# A nanobody against VapC1, change by change

The starting design was a 118-residue nanobody that sat against a mostly helical face of the ribonuclease VapC1 from Mycobacterium tuberculosis.

Target sequence: MDECVVDAAAVVDALAGKGASAIVLRGLLKESISNAPHLLDAEVGHALRRAVLSDEISEEQARAALDALPYLIDNRYPHSPRLIEYTWQLRHNVTFYDALYVALATALDVPLLTGDSRLAAAPGLPCEIKLVR

Starting design: QVQLVESGGGLVQAGGSLRLSCAASRSNVEIAFMGWYRQAPGKQRELVADIVGARMTRYADSVKGRFTIARDNAKNTAYLQMNSLKPEDTAVYYCNANIRKGGFRELWGQGTQVTVSS

Predicted starting complex, target first:
Amino acid sequence: MDECVVDAAAVVDALAGKGASAIVLRGLLKESISNAPHLLDAEVGHALRRAVLSDEISEEQARAALDALPYLIDNRYPHSPRLIEYTWQLRHNVTFYDALYVALATALDVPLLTGDSRLAAAPGLPCEIKLVR
Amino acid sequence: QVQLVESGGGLVQAGGSLRLSCAASRSNVEIAFMGWYRQAPGKQRELVADIVGARMTRYADSVKGRFTIARDNAKNTAYLQMNSLKPEDTAVYYCNANIRKGGFRELWGQGTQVTVSS
Repeated sequence: MDECVVDAAAVVDALAGKGASAIVLRGLLKESISNAPHLLDAEVGHALRRAVLSDEISEEQARAALDALPYLIDNRYPHSPRLIEYTWQLRHNVTFYDALYVALATALDVPLLTGDSRLAAAPGLPCEIKLVR
Repeated sequence: QVQLVESGGGLVQAGGSLRLSCAASRSNVEIAFMGWYRQAPGKQRELVADIVGARMTRYADSVKGRFTIARDNAKNTAYLQMNSLKPEDTAVYYCNANIRKGGFRELWGQGTQVTVSS
């Protein structure tokens, strides 16, 4: 896998996770060109906030993750009208947030890297899914 | 510099067919979206059809069932097959593409005239 789109849950796992999936994700992101919609940064920030408030990670760990995030993801894309139109086409297949990542992966002709097995099992997606658990 | 080159326009009688082509001037460009817009005299430019990936497409309601968009990724070329043409289809047809360059960068062709006579 030379290039991918990556969802927010996978990025949070790569940045702050301790398990086998986090190690795999860090390796994959190091070896590939990573892409995401701008939404990714807000979703990651939100997840890190929740993890700090629930004592799953320290404030120092969350700060380090936020500092690393700009360098972990190589390219970011605006939610242009054309991208949103294809996201909307997928509204019956997956949630709108998930559809945004799927539409971007389709437009770039690259797989979507995710830890979400329900997304990977969803029928009728126009892009390849790479599941990491 | 990447340019979009349209061809295939012209004069045709109602009920006839035309095929428009739009080719990118360079083969090493990554194109995310390709499509066709049209502008009739005194009207605003409107979407006709576009395509992303292998087979995700959009069509204006006025052309559904009559027009088909396809793309040949190896040639960076889009085709618009226009069947059952009506005088109302008379317009300048513009190719549009979004290329992958620091995000998405939009390109427009110069336009090709389609005239449908009754």

The binder's F33, Y37, D50 and N96 gathered around target R82, while its CDR2 loop covered target Y86. From CDR3, R100 and F104 reached target Y77 and L108. Numbering runs sequentially along each chain and follows no antibody scheme.

Every structure here was modeled, and every statement about binding is a prediction drawn from those models rather than a measurement.

## Around target R82, Y86 and Y77

The first design was D50T/R100Y. D50 had formed a salt bridge with target R82 and hydrogen bonds with target Y86, while R100 had paired with target E3 and hydrogen-bonded to target N35 and Y77. Predicted binding was sharply reduced, and the nanobody could not be placed reliably. Losing both charge pairs was a plausible cause.

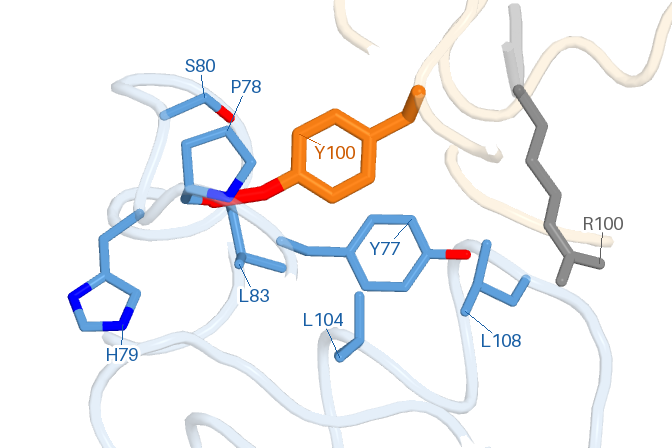
R100Y near target Y77 and L108, with the old side chain gray, the new one orange and target residues blue. In every panel, a dashed line is a polar contact in that particular model; the text goes by what most predictions agree on, which may be fewer bonds.

I51F/G103I, also made from the start, enlarged residues that had only grazed target Y86 and Y77, respectively. Computed binding went far down. No dependable complex emerged, and such faint original contacts did not explain why.

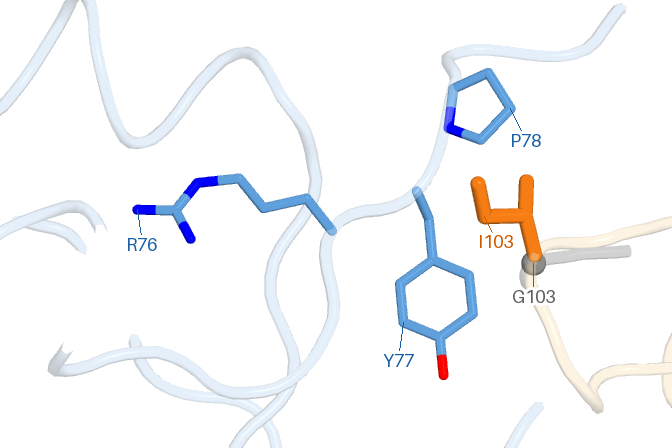
G103I beside target R76, Y77 and P78.

Next came F33Y/T57W/R58N. F33 had rested on target R82, L83, Y86 and A107, T57 had made a backbone hydrogen bond to target Q89, and R58 had paired with target E85. The combination was expected to hurt badly and gave no credible binding mode. The snug site around F33 may have lacked room for a hydroxyl, though any of the changes could have contributed.

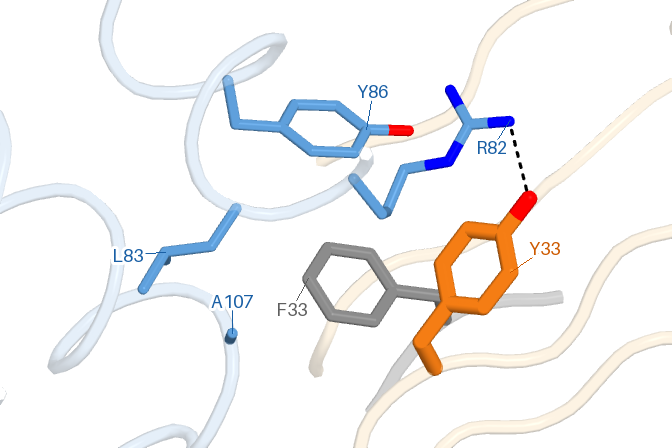
F33Y among target R82, L83, Y86 and A107.

## The rim at target E3 and P126

E30R/A54N altered two residues with no lasting target contact. Predicted binding improved, making this the current lead. R30 formed a salt bridge with target E3, while N54 still had no steady partner. Replacing a negative charge with a positive one near a glutamate was the likelier explanation, although it was not tested alone.

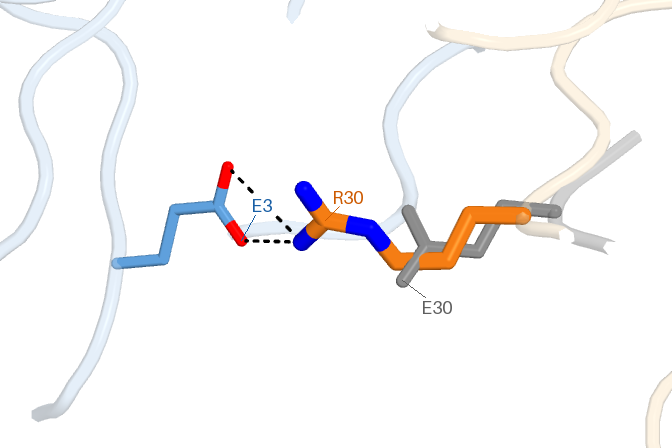
E30R and target E3.

On that lead, I51T/R55A/G103H changed I51, which had a backbone hydrogen bond to target Y86, R55, which lay against target P126, and G103, which skimmed target R76 and Y77. Computed binding went down. T51 kept the bond, A55 still met the proline and H103 remained peripheral, so the contacts offered little explanation.

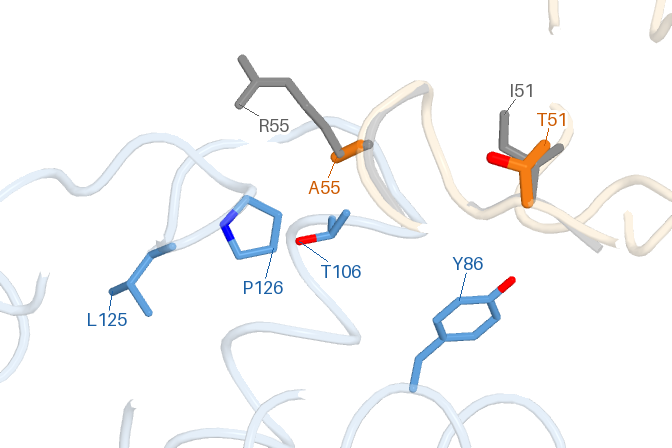
R55A and I51T with target Y86, T106 and P126.

## The helix from target R82 to L90

G35E/T57Y/A97W added bulk at the binder's G35 and A97, both just within reach of target R82, and at T57, the backbone partner of target Q89. Predicted binding was greatly reduced, with no convincing placement. Crowding may have outweighed any attraction between the new glutamate and the target's arginine.

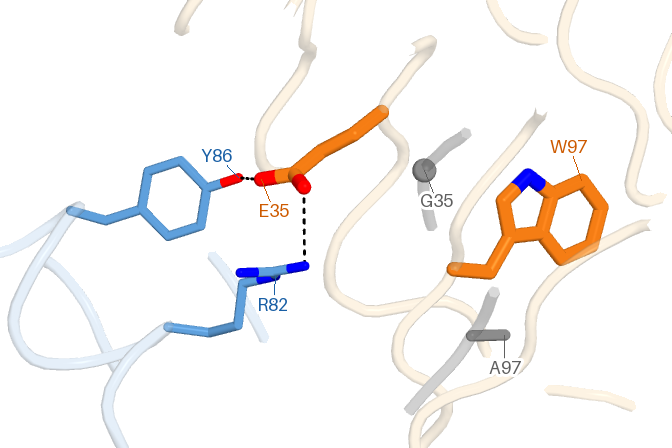
G35E and A97W near target R82 and Y86.

In R30T/R58F/G102R, the old R30 had paired with target E3, R58 had lain against target E85 and Y86, and G102 had lacked a regular partner. This set was expected to hurt severely. The model settled on no clear arrangement, and giving up the salt bridge was perhaps part of the cost.

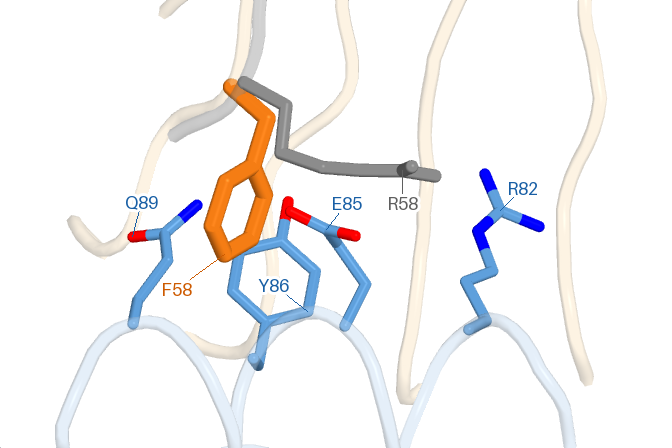
R58F laid onto the earlier design's pose, with target R82, E85, Y86 and Q89.

N28D/V52A/M56Y combined a change away from the contacts with two in CDR2. V52 had touched target Y86, T106 and A107, and M56 had spanned target Y86, Q89, L90 and P126. Computed binding went up substantially, and all three changes joined the current lead.

Y56 kept the methionine's partners, reached target T106 and hydrogen-bonded to target Q89. A52 gained a backbone hydrogen bond to target Y86, while D28 stayed unengaged. A smaller residue at 52 may have let the backbone settle closer as the aromatic ring covered more surface.

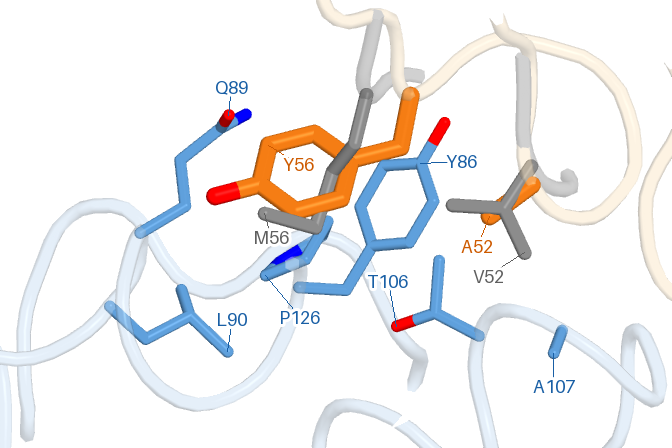
M56Y and V52A against target Y86, Q89, L90, T106 and P126.

## CDR3 and its surroundings

G53T/F104Y replaced a glycine that brushed target T106 and A107 and a phenylalanine seated on target Y77, P78 and L83. Predicted binding fell steeply, leaving no trustworthy pose. A branched residue may have strained CDR2, or the added hydroxyl may have suited the largely nonpolar patch poorly.

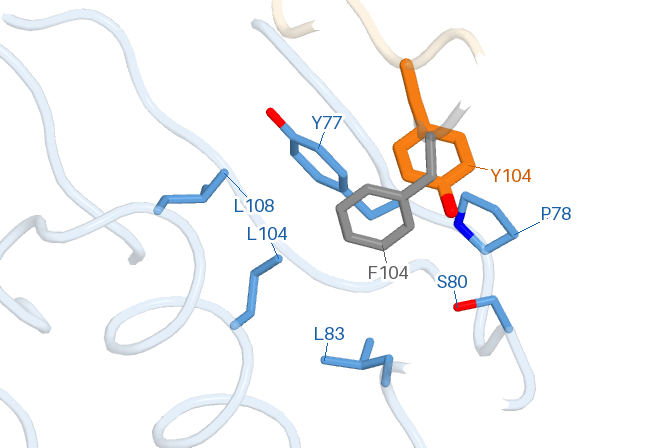
F104Y near target Y77, P78, L83 and L104.

Y56F/R100S/G103R removed the hydroxyl bonded to target Q89, shortened the arginine linking target E3, N35, Y77 and L108, and enlarged the glycine near target Y77. Computed binding went down. F56 preserved the ring's packing, but S100 touched only target Y77 and R103 hardly reached it. The loss of R100's polar network seemed the likeliest cause.

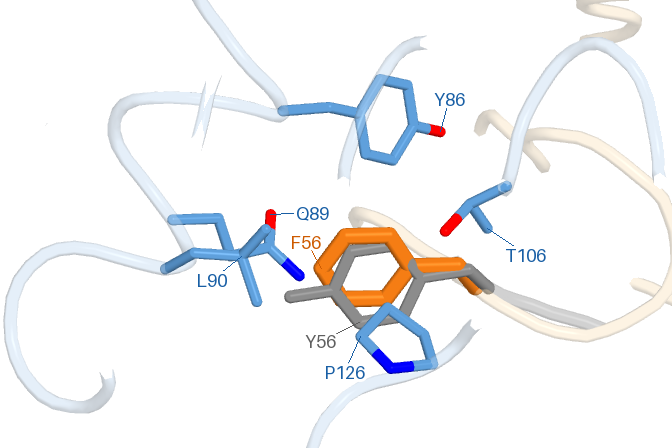
Y56F with target Y86, Q89, L90 and P126.

I31S/I51L/R100K changed a light contact with target A107, a backbone partner of target Y86 and, again, the arginine paired with target E3. Together they were expected to hurt greatly, and no reliable complex was found. Lysine keeps the charge but cannot reproduce arginine's spread of hydrogen bonds, which may have mattered alongside the loss of both isoleucines.

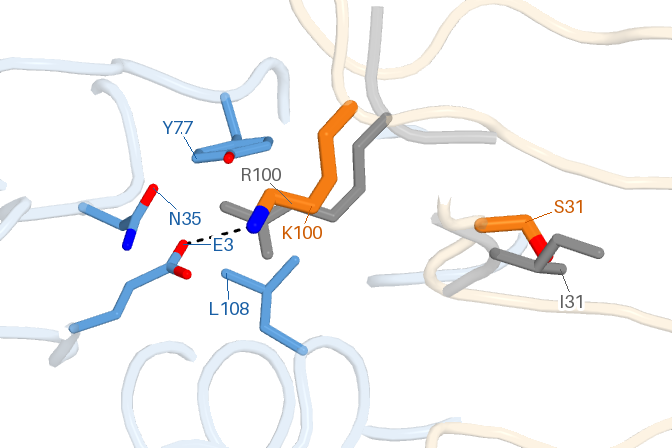
R100K and I31S with target E3, N35, Y77 and L108.

Before T57L/N98Y, T57 had its backbone bond to target Q89 and N98 scarcely met target R82. Predicted binding was essentially unchanged, so the current lead stayed. L57 kept the bond, which evidently did not require threonine. Y98 settled against target S80 and R82, but the binder's D50 lost its salt bridge, so gains and losses may have canceled.

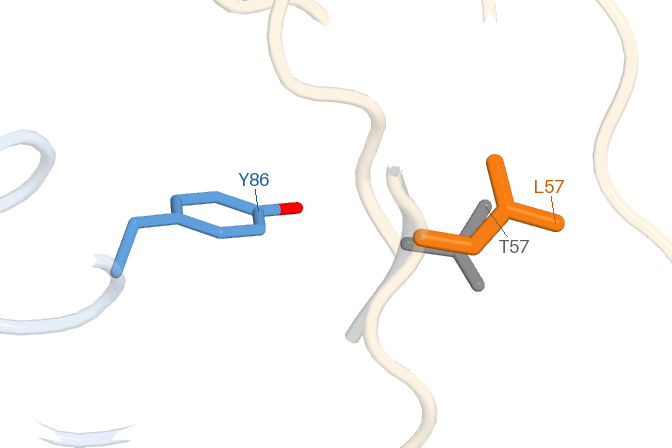
T57L near target Y86.

## CDR1 and CDR2, from target E85 to D109

R30Y/G53L/G103E replaced a partner of target E3 and two glycines, one near target T106 and A107, the other near target P78. Computed binding dropped a long way. L53 reached target L108 and D109, and E103 met target P78, but Y30 made no steady contact. The binder's D50, A52 and Y56 each lost an interaction too, suggesting that leucine had displaced CDR2.

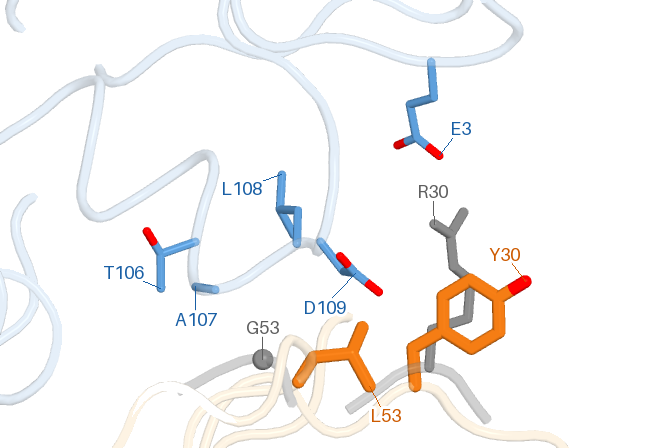
G53L and R30Y with target E3, A107, L108 and D109.

F33A/N54R removed the ring lying across target R82, L83, Y86 and A107 and lengthened a residue that just reached target D109. Predicted binding was heavily reduced. R54 gained a salt bridge with that aspartate, but A33 retained only target R82. A charge pair at the edge apparently could not replace central packing, and the arginine may have carried its own cost.

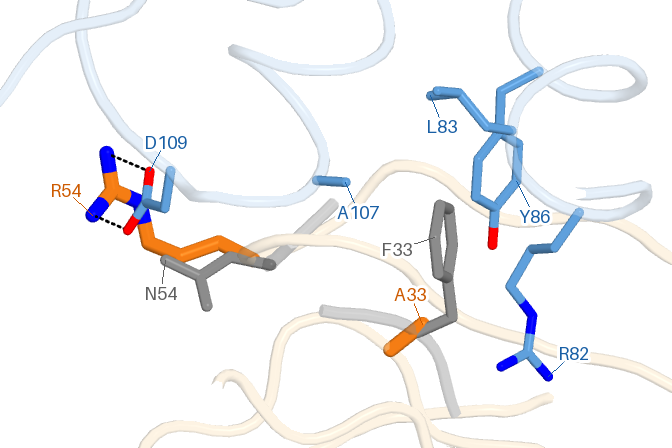
F33A and N54R with target R82, L83, Y86, A107 and D109.

G53A/R58I/I99L followed. G53 had grazed target T106 and A107, I99 had no steady partner, and R58 had paired with target E85 while sitting close to the like-charged target R82. The changes were expected to help, and this became the current lead.

I58 lay against target Y86 and Q89, A53 made only light contact and L99 had no lasting partner. The binder's Y37 gained packing on target R82, as did A52 and N54 on target T106, although Y56 let go of target Q89. Relief of repulsion may have contributed, but asparagine and phenylalanine had also removed the charge in designs that fared poorly, so shape or the accompanying changes probably mattered.

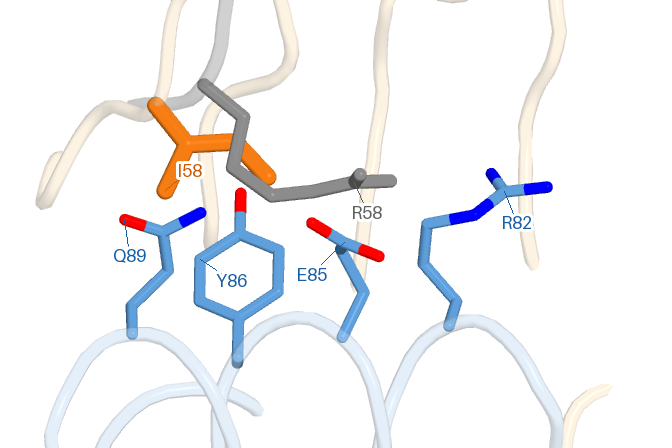
R58I among target R82, E85, Y86 and Q89.

I51D/E106R put a charge on a backbone partner of target Y86 and reversed the binder's E106, which had formed a salt bridge with target R82. Computed binding went down sharply. D51 kept the backbone bond, but R106 lost steady contact, consistent with repulsion between arginines. Aspartate at a normally inward-facing position may also have unsettled the nanobody.

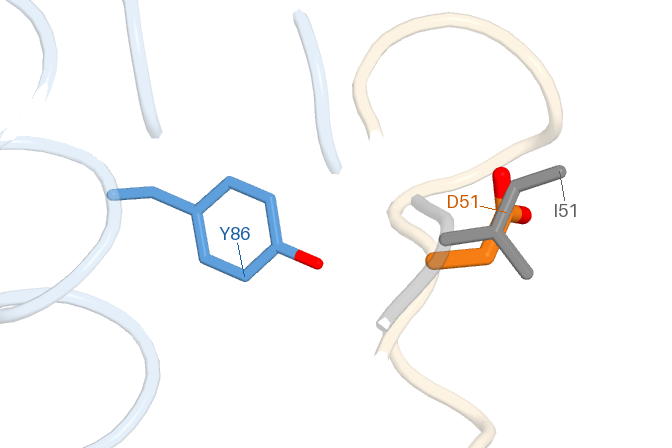
I51D beside target Y86.

A32Y/N54R enlarged an alanine resting on target A107 and replaced an asparagine that now hydrogen-bonded to the backbone of target T106 and P126. Predicted binding was much reduced, and the nanobody had no well-defined position. Both sites may have been too tight for large residues.

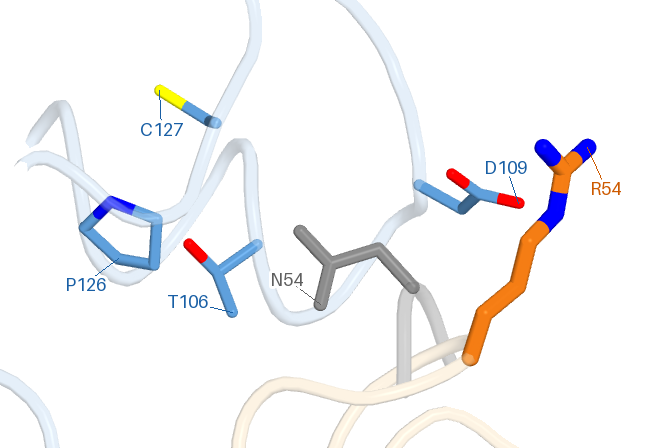
N54R laid onto the earlier design's pose, with target T106, D109 and P126.

In A52T/Y56F/G103W, the old A52 and Y56 had both touched target Y86 and T106, and G103 had skimmed target P78. The set was expected to hurt. T52 added hydrogen bonds to target T106, F56 packed broadly and W103 spread over target Y77, P78, L83 and L104. However, the binder's Y37 lost target R82 and its F104 lost target L104, so the new contacts may have come at the expense of more useful ones.

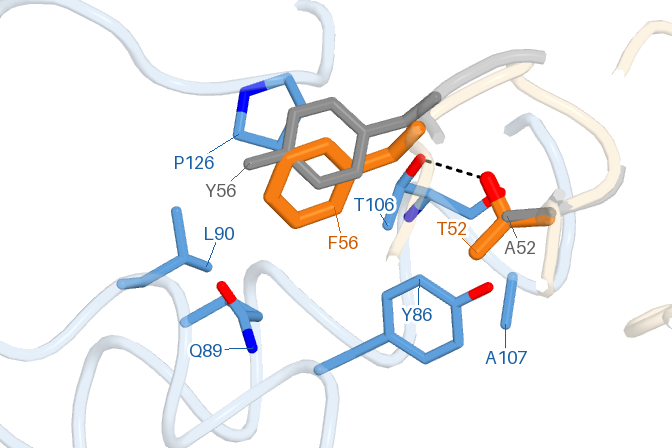
Y56F and A52T with target Y86, Q89, T106, A107 and P126.

## The whole interface

The best design overall carried N28D/E30R/V52A/G53A/A54N/M56Y/R58I/I99L. Its predicted binding was greatly improved over the start, and its interface was modeled with confidence.

Final design: QVQLVESGGGLVQAGGSLRLSCAASRSDVRIAFMGWYRQAPGKQRELVADIAANRYTIYADSVKGRFTIARDNAKNTAYLQMNSLKPEDTAVYYCNANLRKGGFRELWGQGTQVTVSS

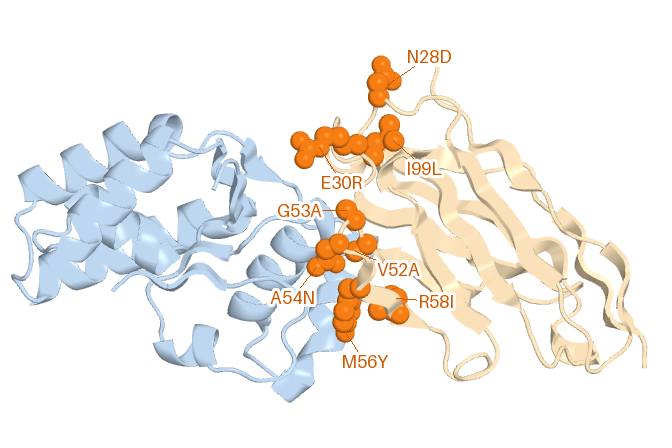
The final complex, with the target pale blue, the binder pale orange and side chains that differ from the start as orange spheres.

The predictions favored a binder that surrounded target R82 with acids at D50 and E106 and hydrogen-bonding groups at Y37 and N96, and that met target E3 with arginines at 30 and 100. They favored aromatic rings at F33 and Y56 against target Y86, and at F104 against target Y77 and L83. Compact residues suited the surface around target T106 and A107, with alanines at binder positions 32, 52 and 53 and asparagine at 54, while isoleucine fitted at 58.

The predictions disfavored stripping out the charge pairs with target R82 and E3, altering F33 or F104, and placing bulky residues at binder positions 32, 53 or 54. Every design that replaced the binder's I51 or G103 also lost ground. Because changes always came in groups, these preferences remain inferences, but together they favored keeping the central contacts intact over adding new ones at the edge.